# Minibinder variants against peptidyl-prolyl cis-trans isomerase

Target, peptidyl-prolyl cis-trans isomerase: MAAQQVIISTDKGNITMELYPDKMPVTVENFLKLANDGFYNGLKFHRVEHWVVQGGDPKGNGTGGPGWTIKLETHPEVKNVRGAVAMARSAHPDSAGSQFYILKTDAEWLDGQYAVFGNVTDGMDVVDKLDIGDKMNEVIVV

Starting minibinder: QLSASKLSEEETEEAIEELVEYVKDNEELVEFLKEMGADVFKLSQEQAIKFIEVLKGIIYDLDEEGDPKSERMIRKVYRLTTTVQDNYGIIQ

Co-folded model of the target and the binder:
């Protein structure tokens, strides 16, 4: 129930995130399970835009996941601002699996529609330098 | 910039036309792609979301078939998907 820290190791540096297990329990539990199982190790950021980076797809093309989905969680206090970490999903609200995004800019139009479950506390300079194909060497639960 | 896979407007129109020819045996899909492609940069948010879901379905199906001959089309559909996602600020 305490604050949860995760580090994404990349060749361009580390991205440190604080997760919200109290506000987003189902989402955080799913992400931590995947991280602890080594699911994210070696997966790429397959989508890199001026406003967002997205990764965590074992297929690397936006269509994959871990073989299950979780229900959509939202919380009025967590918003899609620069540094927010949230689950990607298909059009169906309850379709998040493993893919997640990190915002490079504020994206308020996403608020209430995506499960924001953490924020970057250090390494936004690394996020800003990511290119398509950059890998998560490890995702470490601290 | 980091979106090296995005298509220009002209490339987007060409990609849609090429995709329509590629899936020509699926009449329902052809009709959908022509409808969306007629004004791909003037879609509603709801239409853009639906378009992205269909494009990702095509990527999934082609990837599952595993035919090396489909690799060029998969990359093109992926770039089209990314272009629409970026144009409308959509995560899907």
């Amino acid at each position: 129930m305490a604050a949860q820290q995760v580090i994404i190791s990349t060749d361009k540096g580390n991205i440190t995130m604080e997760l919200y297990p109290d506000k987003m329990p189902v989402t955080v539990e799913n992400f931590l399970k995947l991280a602890n199982d080594g699911f994210y190790n070696g997966l790429k950021f397959h989508r890199v835009e001026h406003w967002v980076v997205q990764g965590g797809d074992p297929k690397g093309n936006g269509t994959g996941g871990p073989g299950w989905t979780i229900k959509l969680e939202t919380h009025p206090e967590v918003k899609n601002v620069r540094g927010a970490v949230a689950m990607a999903r298909s059009a169906h609200p309850d379709s998040a699996g493993s893919q997640f995004y990190i915002l490079k800019t504020d994206a308020e139009w996403l608020d209430g529609q995506y499960a924001v479950f953490g924020n970057v506390t250090d390494g936004m300079d690394v996020v800003d330098k990511l290119d398509i194909g950059d890998k998560m060497n490890e995702v470490i639960v601290v | 910039q980091l979106s090296a896979s995005k298509l220009s407007e002209e490339e987007t129109e060409e990609a849609i036309e090429e995709l329509v020819e590629y899936v020509k045996d699926n009449e329902e899909l052809v009709e959908f792609l022509k409808e969306m492609g007629a004004d791909v940069f003037k879609l509603s948010q709801e239409q853009a979301i639906k378009f992205i879901e269909v494009l990702k379905g095509i990527i999934y199906d082609l990837d599952e078939e595993g035919d090396p001959k489909s690799e060029r089309m998969i990359r093109k559909v992926y770039r089209l998907t990314t272009t629409v996602q970026d144009n409308y600020g959509i995560i899907q």

All structures here are computed models, and the binding outcomes drawn from them are predictions, not measurements.

## The C-terminal tail and the acidic side chains

The first mutant, E64D with Q92E, is predicted to bind far worse than the starting design. Originally, binder E64 in helix 3 forms a salt bridge with target K59, while Q92 in the tail lies against target S90 and A91 and hydrogen-bonds to Y114. The mutant cannot be placed reliably, so the shorter acid and the new charge are both only suspects.

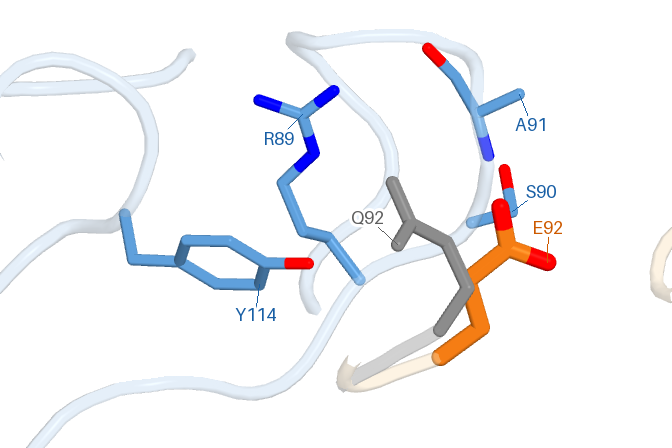
Q92E near target R89, S90, A91 and Y114, with the old side chain gray, the new one orange and target residues blue. In every panel, a dashed line is a polar contact in that particular model; a bond that most other predictions lack is treated as absent in the text.

Pairing D63L with I91V is expected to hurt. Binder D63 also bridges to target K59, which leucine cannot do, and valine offers less bulk where I91 nestles among target W51, A88, Y101, L110 and Y114. Either loss could matter, but the mutant's pose is uncertain. The starting design remains the current lead.

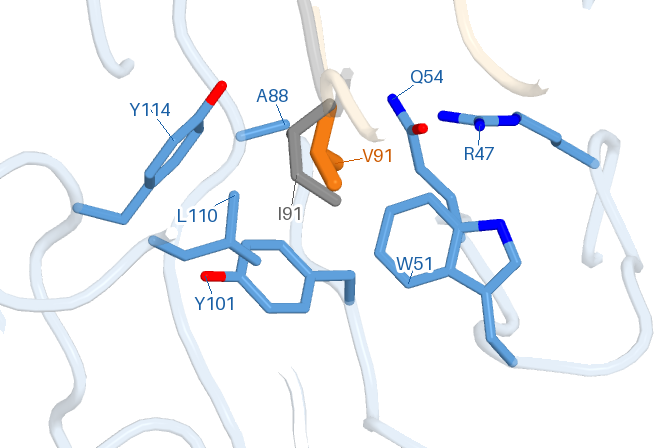
I91V among target W51, A88, Y101, L110 and Y114.

L2V with D86S is predicted to be damaging. Binder L2 only grazes target I132, whereas D86 in helix 4 hydrogen-bonds to target W51 and presses against the like-charged E49. Serine would ease that repulsion but may be too short to keep the bond, though there is no dependable pose to confirm this.

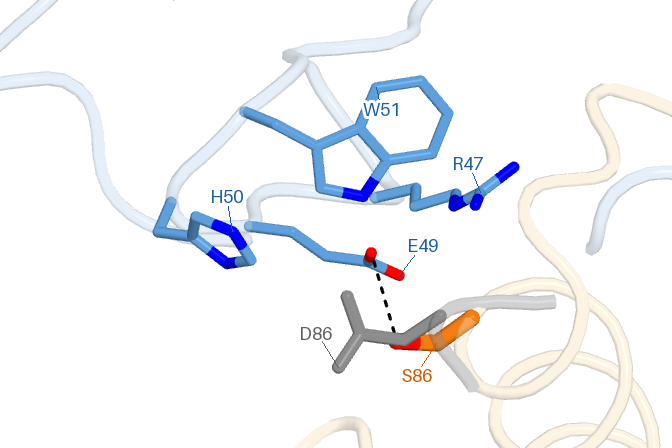
D86S beside target R47, E49, H50 and W51.

## The N-terminal loop and helix 4

The mutant carrying A4N and N87K is predicted to bind better, and it becomes the current lead. Neither position, one in the binder's N-terminal loop and one in helix 4, holds a steady target contact before or after in this comparison, so the contacts do not explain the gain.

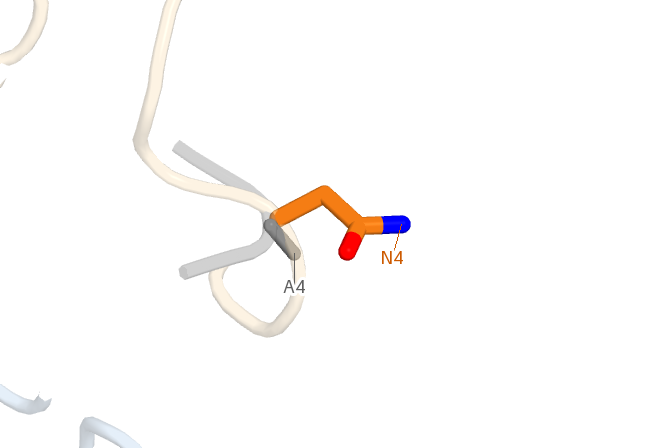
A4N, with no target residue close enough to be drawn.

S5L with Y78A is predicted to be very harmful. Binder Y78 reaches from helix 4 to hydrogen-bond with the backbone of target H46 and rest on N61. Alanine gives up these contacts, while the new L5 merely brushes target I132. The missing tyrosine is the likelier cause, although the edits are not separated.

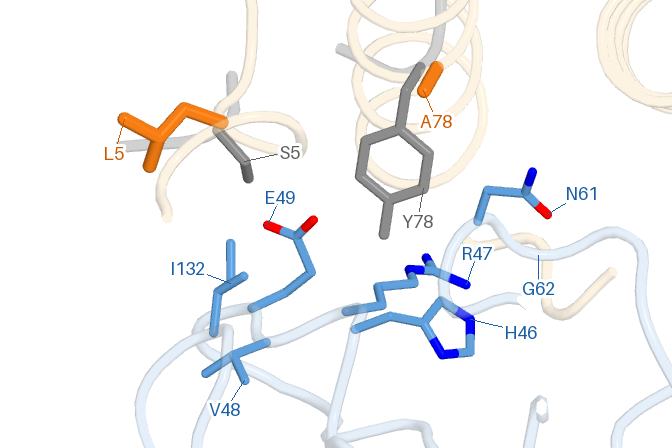
Y78A and S5L, with target H46, R47, N61 and I132 among the residues drawn.

Together, S5F and Q85L are expected to help, and both join the current lead. Binder position 5 has no lasting target contact with either side chain. Position 85 in helix 4 lies against target R47 before and after, and leucine may suit the nonpolar stretch of that arginine better than glutamine does, though the gain belongs to the pair.

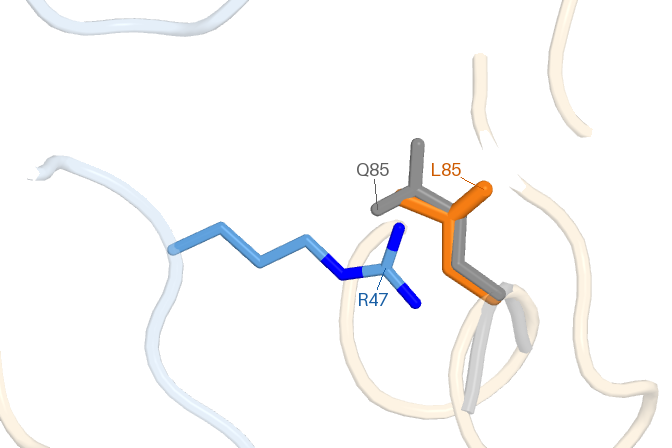
Q85L next to target R47.

With N4W and Y78N, the design is predicted to bind far worse. In the current lead, binder N4 rests on target I132, a contact that tryptophan loses. Binder N78 gives up the bond to target H46 and hardly reaches N61. Other contacts shift too, with binder F5 settling on target I132 and binder Y60 leaving target K59. Asparagine is polar, but probably too short to stand in for tyrosine.

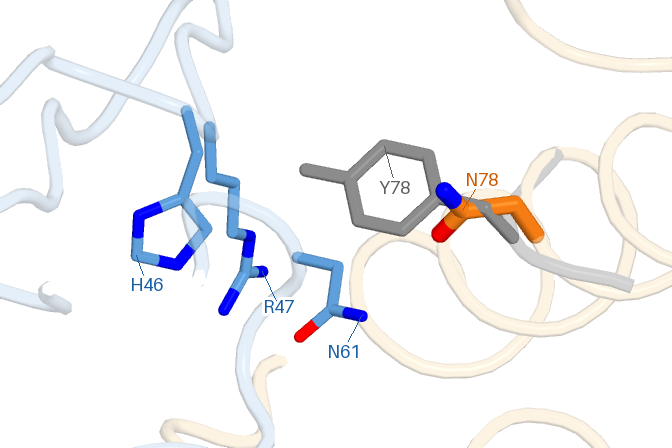
Y78N near target H46, R47 and N61.

Combining S3Y and L85Y is expected to hurt badly. Binder S3 sits at the fringe of target I132, and binder L85 leans on target R47. A large aromatic ring could crowd either site, but the model gives no trustworthy arrangement from which to judge.

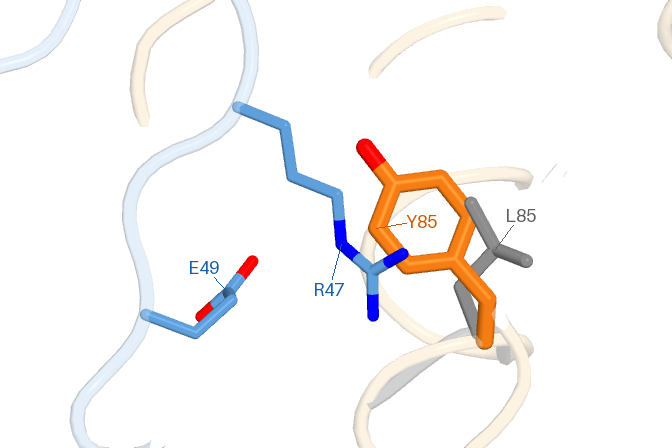
L85Y beside target R47 and E49.

## Around target K59 and H46 to E49

Y60S with I90D is predicted to be severely damaging. Binder Y60 in helix 3 covers target K59 and T63, and binder I90 bonds through its backbone to target R47. The mutant has no clear placement. Plausibly, serine removes useful packing surface, aspartate brings charge too near a hydrophobic patch, or both.

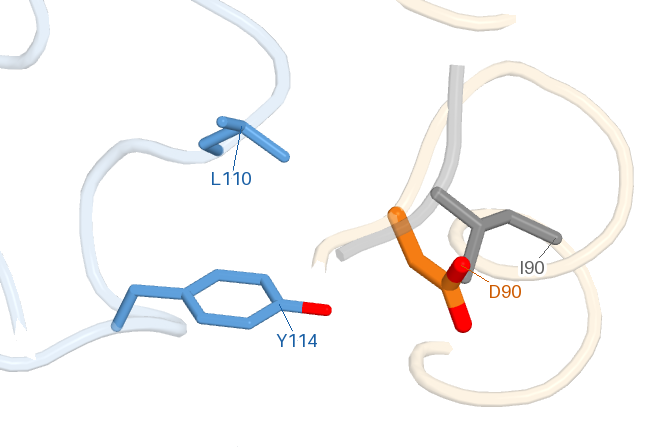
I90D near target L110 and Y114.

The K6R and E64M mutant is predicted to bind worse. At binder position 6, arginine keeps the salt bridge that lysine makes with target E49. Methionine at 64 loses the bridge to target K59, and binder Y60 also slips off that lysine. The cost therefore seems to lie around target K59.

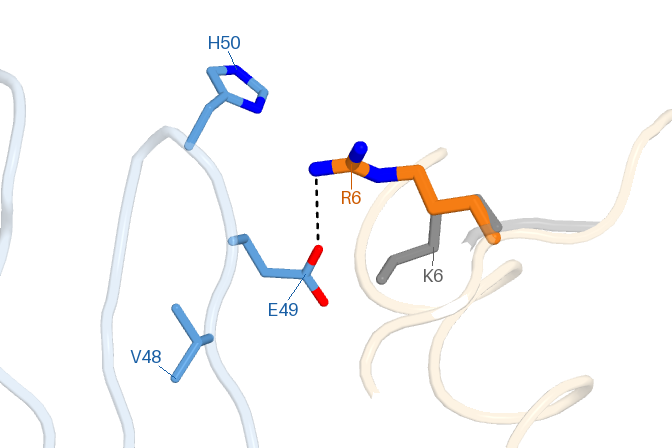
K6R alongside target V48, E49 and H50.

E27D with Y78R is predicted to be tolerated, with no clear gain, so the current lead stays. Binder position 27 in helix 2 makes no steady target contact. R78 preserves both the hydrogen bond to the target H46 backbone and the packing against N61, while binder F5 replaces N4 on target I132. Set beside alanine and asparagine, this suggests that position 78 needs a long hydrogen-bond donor, aromatic or not.

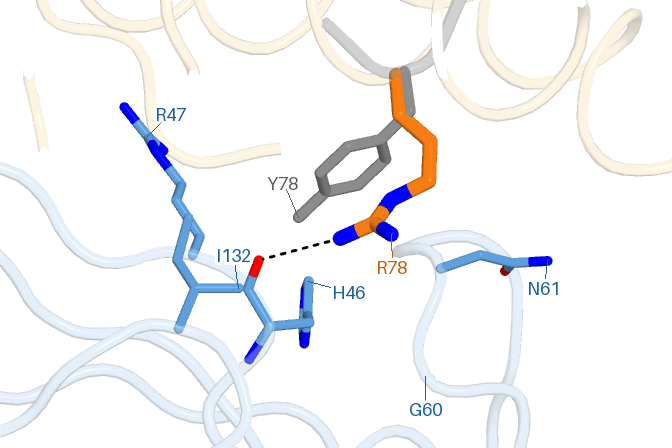
Y78R with target H46, R47, G60, N61 and I132.

## The N-terminal region

F5E together with A15V is predicted to be advantageous, and this mutant takes over as the current lead. Neither binder position 5 nor position 15 in helix 1 engages the target steadily, before or after. The contacts leave this result unexplained.

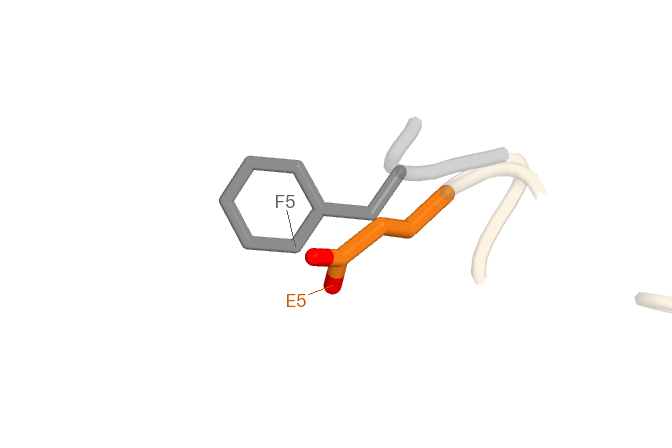
F5E, with no target residue near enough to appear.

The pair L2S and S3W is predicted to be harmful. In the current lead, binder L2 lies against target N61, and serine loses that contact. Tryptophan at 3 meets target I132 more fully than serine does, but the added packing apparently does not make up for what the pair costs.

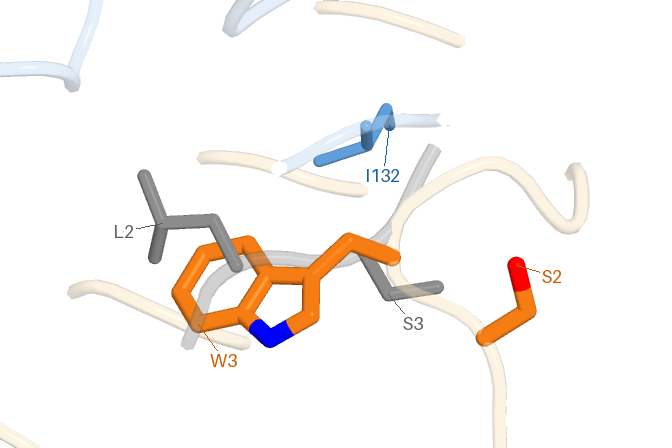
L2S and S3W near target I132, with the old binder laid onto the new pose.

## Helix 3 and the tail pocket

K6Y with K56Y is expected to hurt. At binder position 6, the salt bridge to target E49 dwindles to a glancing touch. At 56 in helix 3, tyrosine lies over target G62 and T63 but lacks lysine's hydrogen bond to the G62 backbone. A new backbone bond from binder Q92 to target Q54 does not appear to offset these polar losses.

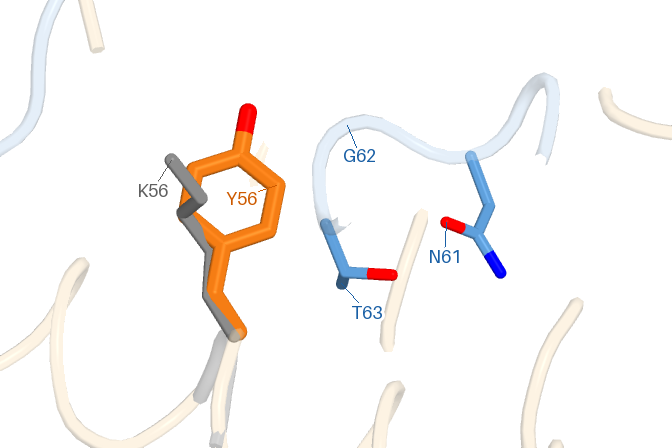
K56Y beside target N61, G62 and T63.

When S3W is paired with I91L, the mutant is predicted to bind far worse. Binder I91 now fills a pocket of target W51, V52, A88, Y101, L110 and Y114, and its backbone bonds to Y114. No reliable complex emerges for the mutant. Because S3W also appears in a milder loss, leucine's different branching is a reasonable suspect, though it is never tested alone.

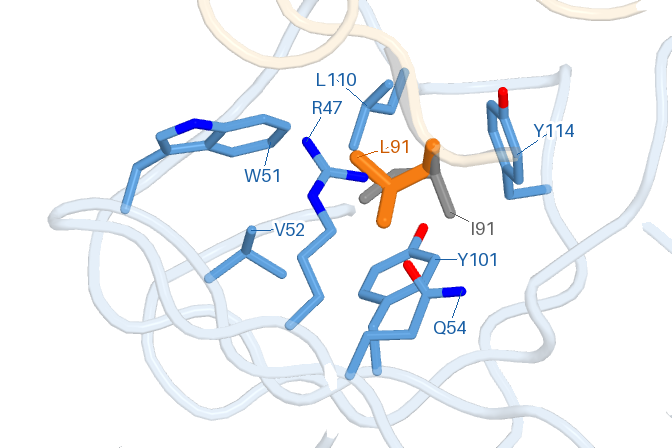
I91L among target W51, V52, Y101, L110 and Y114.

E53R plus K56N is predicted to be highly damaging. Binder E53 only skims target A91, while binder K56 bonds to the target G62 backbone and rests on T63. The charge reversal or asparagine's shorter reach might unseat helix 3, but the mutant's position is too uncertain to say.

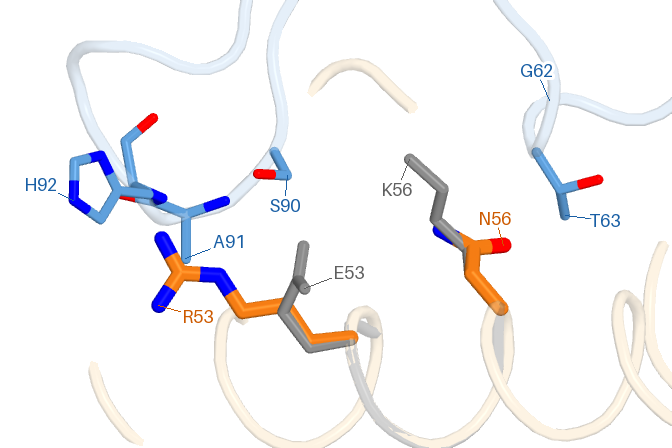
K56N and E53R near target G62, T63, S90, A91 and H92, with the mutant laid onto the earlier design's pose.

K56F with I91V is predicted to be harmless but no improvement, leaving the current lead in place. Binder F56 trades the hydrogen bond for packing across target G62 and T63. V91 stays in the pocket and keeps its backbone bond, though it no longer reaches target V52 or L110. Elsewhere, binder Y78 and Q92 gain contacts with target H46 and Q54 respectively, and binder Y60 leaves target K59. Since valine at 91 and a ring at 56 are accommodated here, the earlier losses with I91V and K56Y may owe more to their partners, D63L and K6Y.

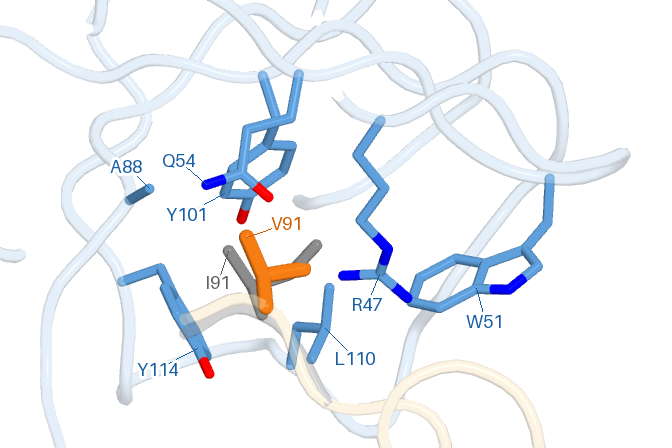
I91V surrounded by target W51, Q54, A88, Y101, L110 and Y114.

I59L combined with I90F is expected to hurt greatly, so neither is kept. Binder position 59 still rests on target N61 and T63, and position 90 retains its backbone bond to target R47. Nearby, binder I91 loses target L110 and binder Q92 picks up target R89. Phenylalanine may nudge the tail, but such small shifts hardly explain so large a drop.

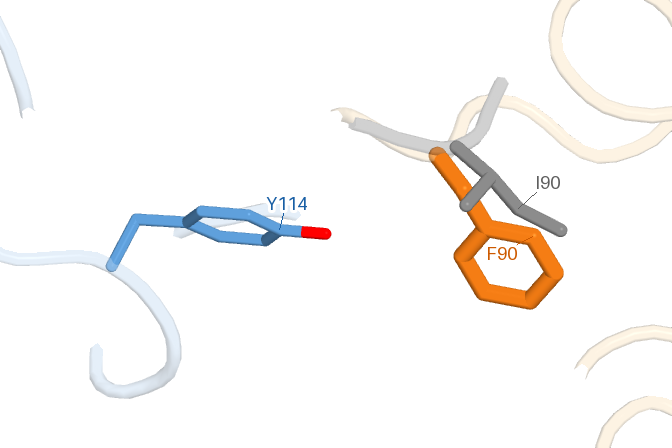
I90F next to target Y114.

## The whole interface

The best design overall carries A4N, S5E (by way of S5F), A15V, Q85L and N87K. It is predicted to bind far better than the start, and its interface is modelled with confidence.

Final minibinder: QLSNEKLSEEETEEVIEELVEYVKDNEELVEFLKEMGADVFKLSQEQAIKFIEVLKGIIYDLDEEGDPKSERMIRKVYRLTTTVLDKYGIIQ

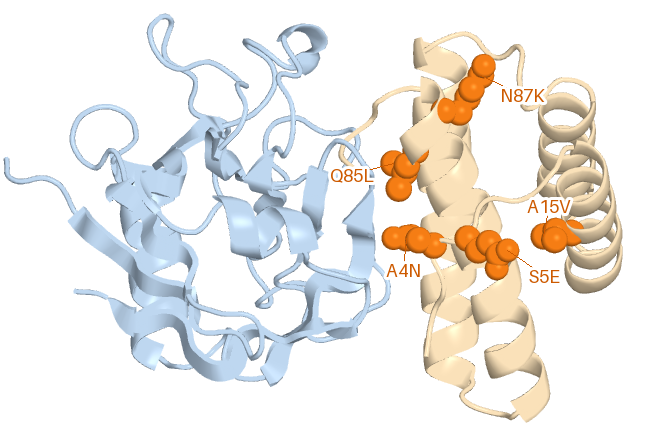
The whole final complex, with the target pale blue, the binder pale orange and side chains that differ from the start as orange spheres.

The predictions favor a binder whose tail places a β-branched hydrophobic residue at 91, isoleucine or possibly valine, in the pocket around target W51, Y101 and Y114. Backbone bonds from binder G89 to target W109 and from binder I90 to target R47 support it. On helix 4, they favor a long donor at 78, tyrosine or arginine, for the target H46 backbone, along with leucine at 85 against target R47 and aspartate at 86 bonded to target W51.

On helix 3, the favored designs surround target K59 with binder Y60, D63 and E64, and cover target N61 to T63 with I59 and a lysine, or possibly phenylalanine, at 56. In the N-terminal loop, they keep leucine at 2 on target N61, asparagine at 4 touching target I132 and bonding to the V48 backbone, and a positive charge at 6 facing target E49.

Because every edit comes with a partner, each single-position preference is an inference. With that limit, the predictions disfavor short side chains at 78, removal of the salt bridges to target K59 and E49, bulky aromatics at 3, 4 or 85, and aspartate or phenylalanine at 90. Even swapping isoleucine for leucine, at 59 or 91, accompanies a large predicted loss.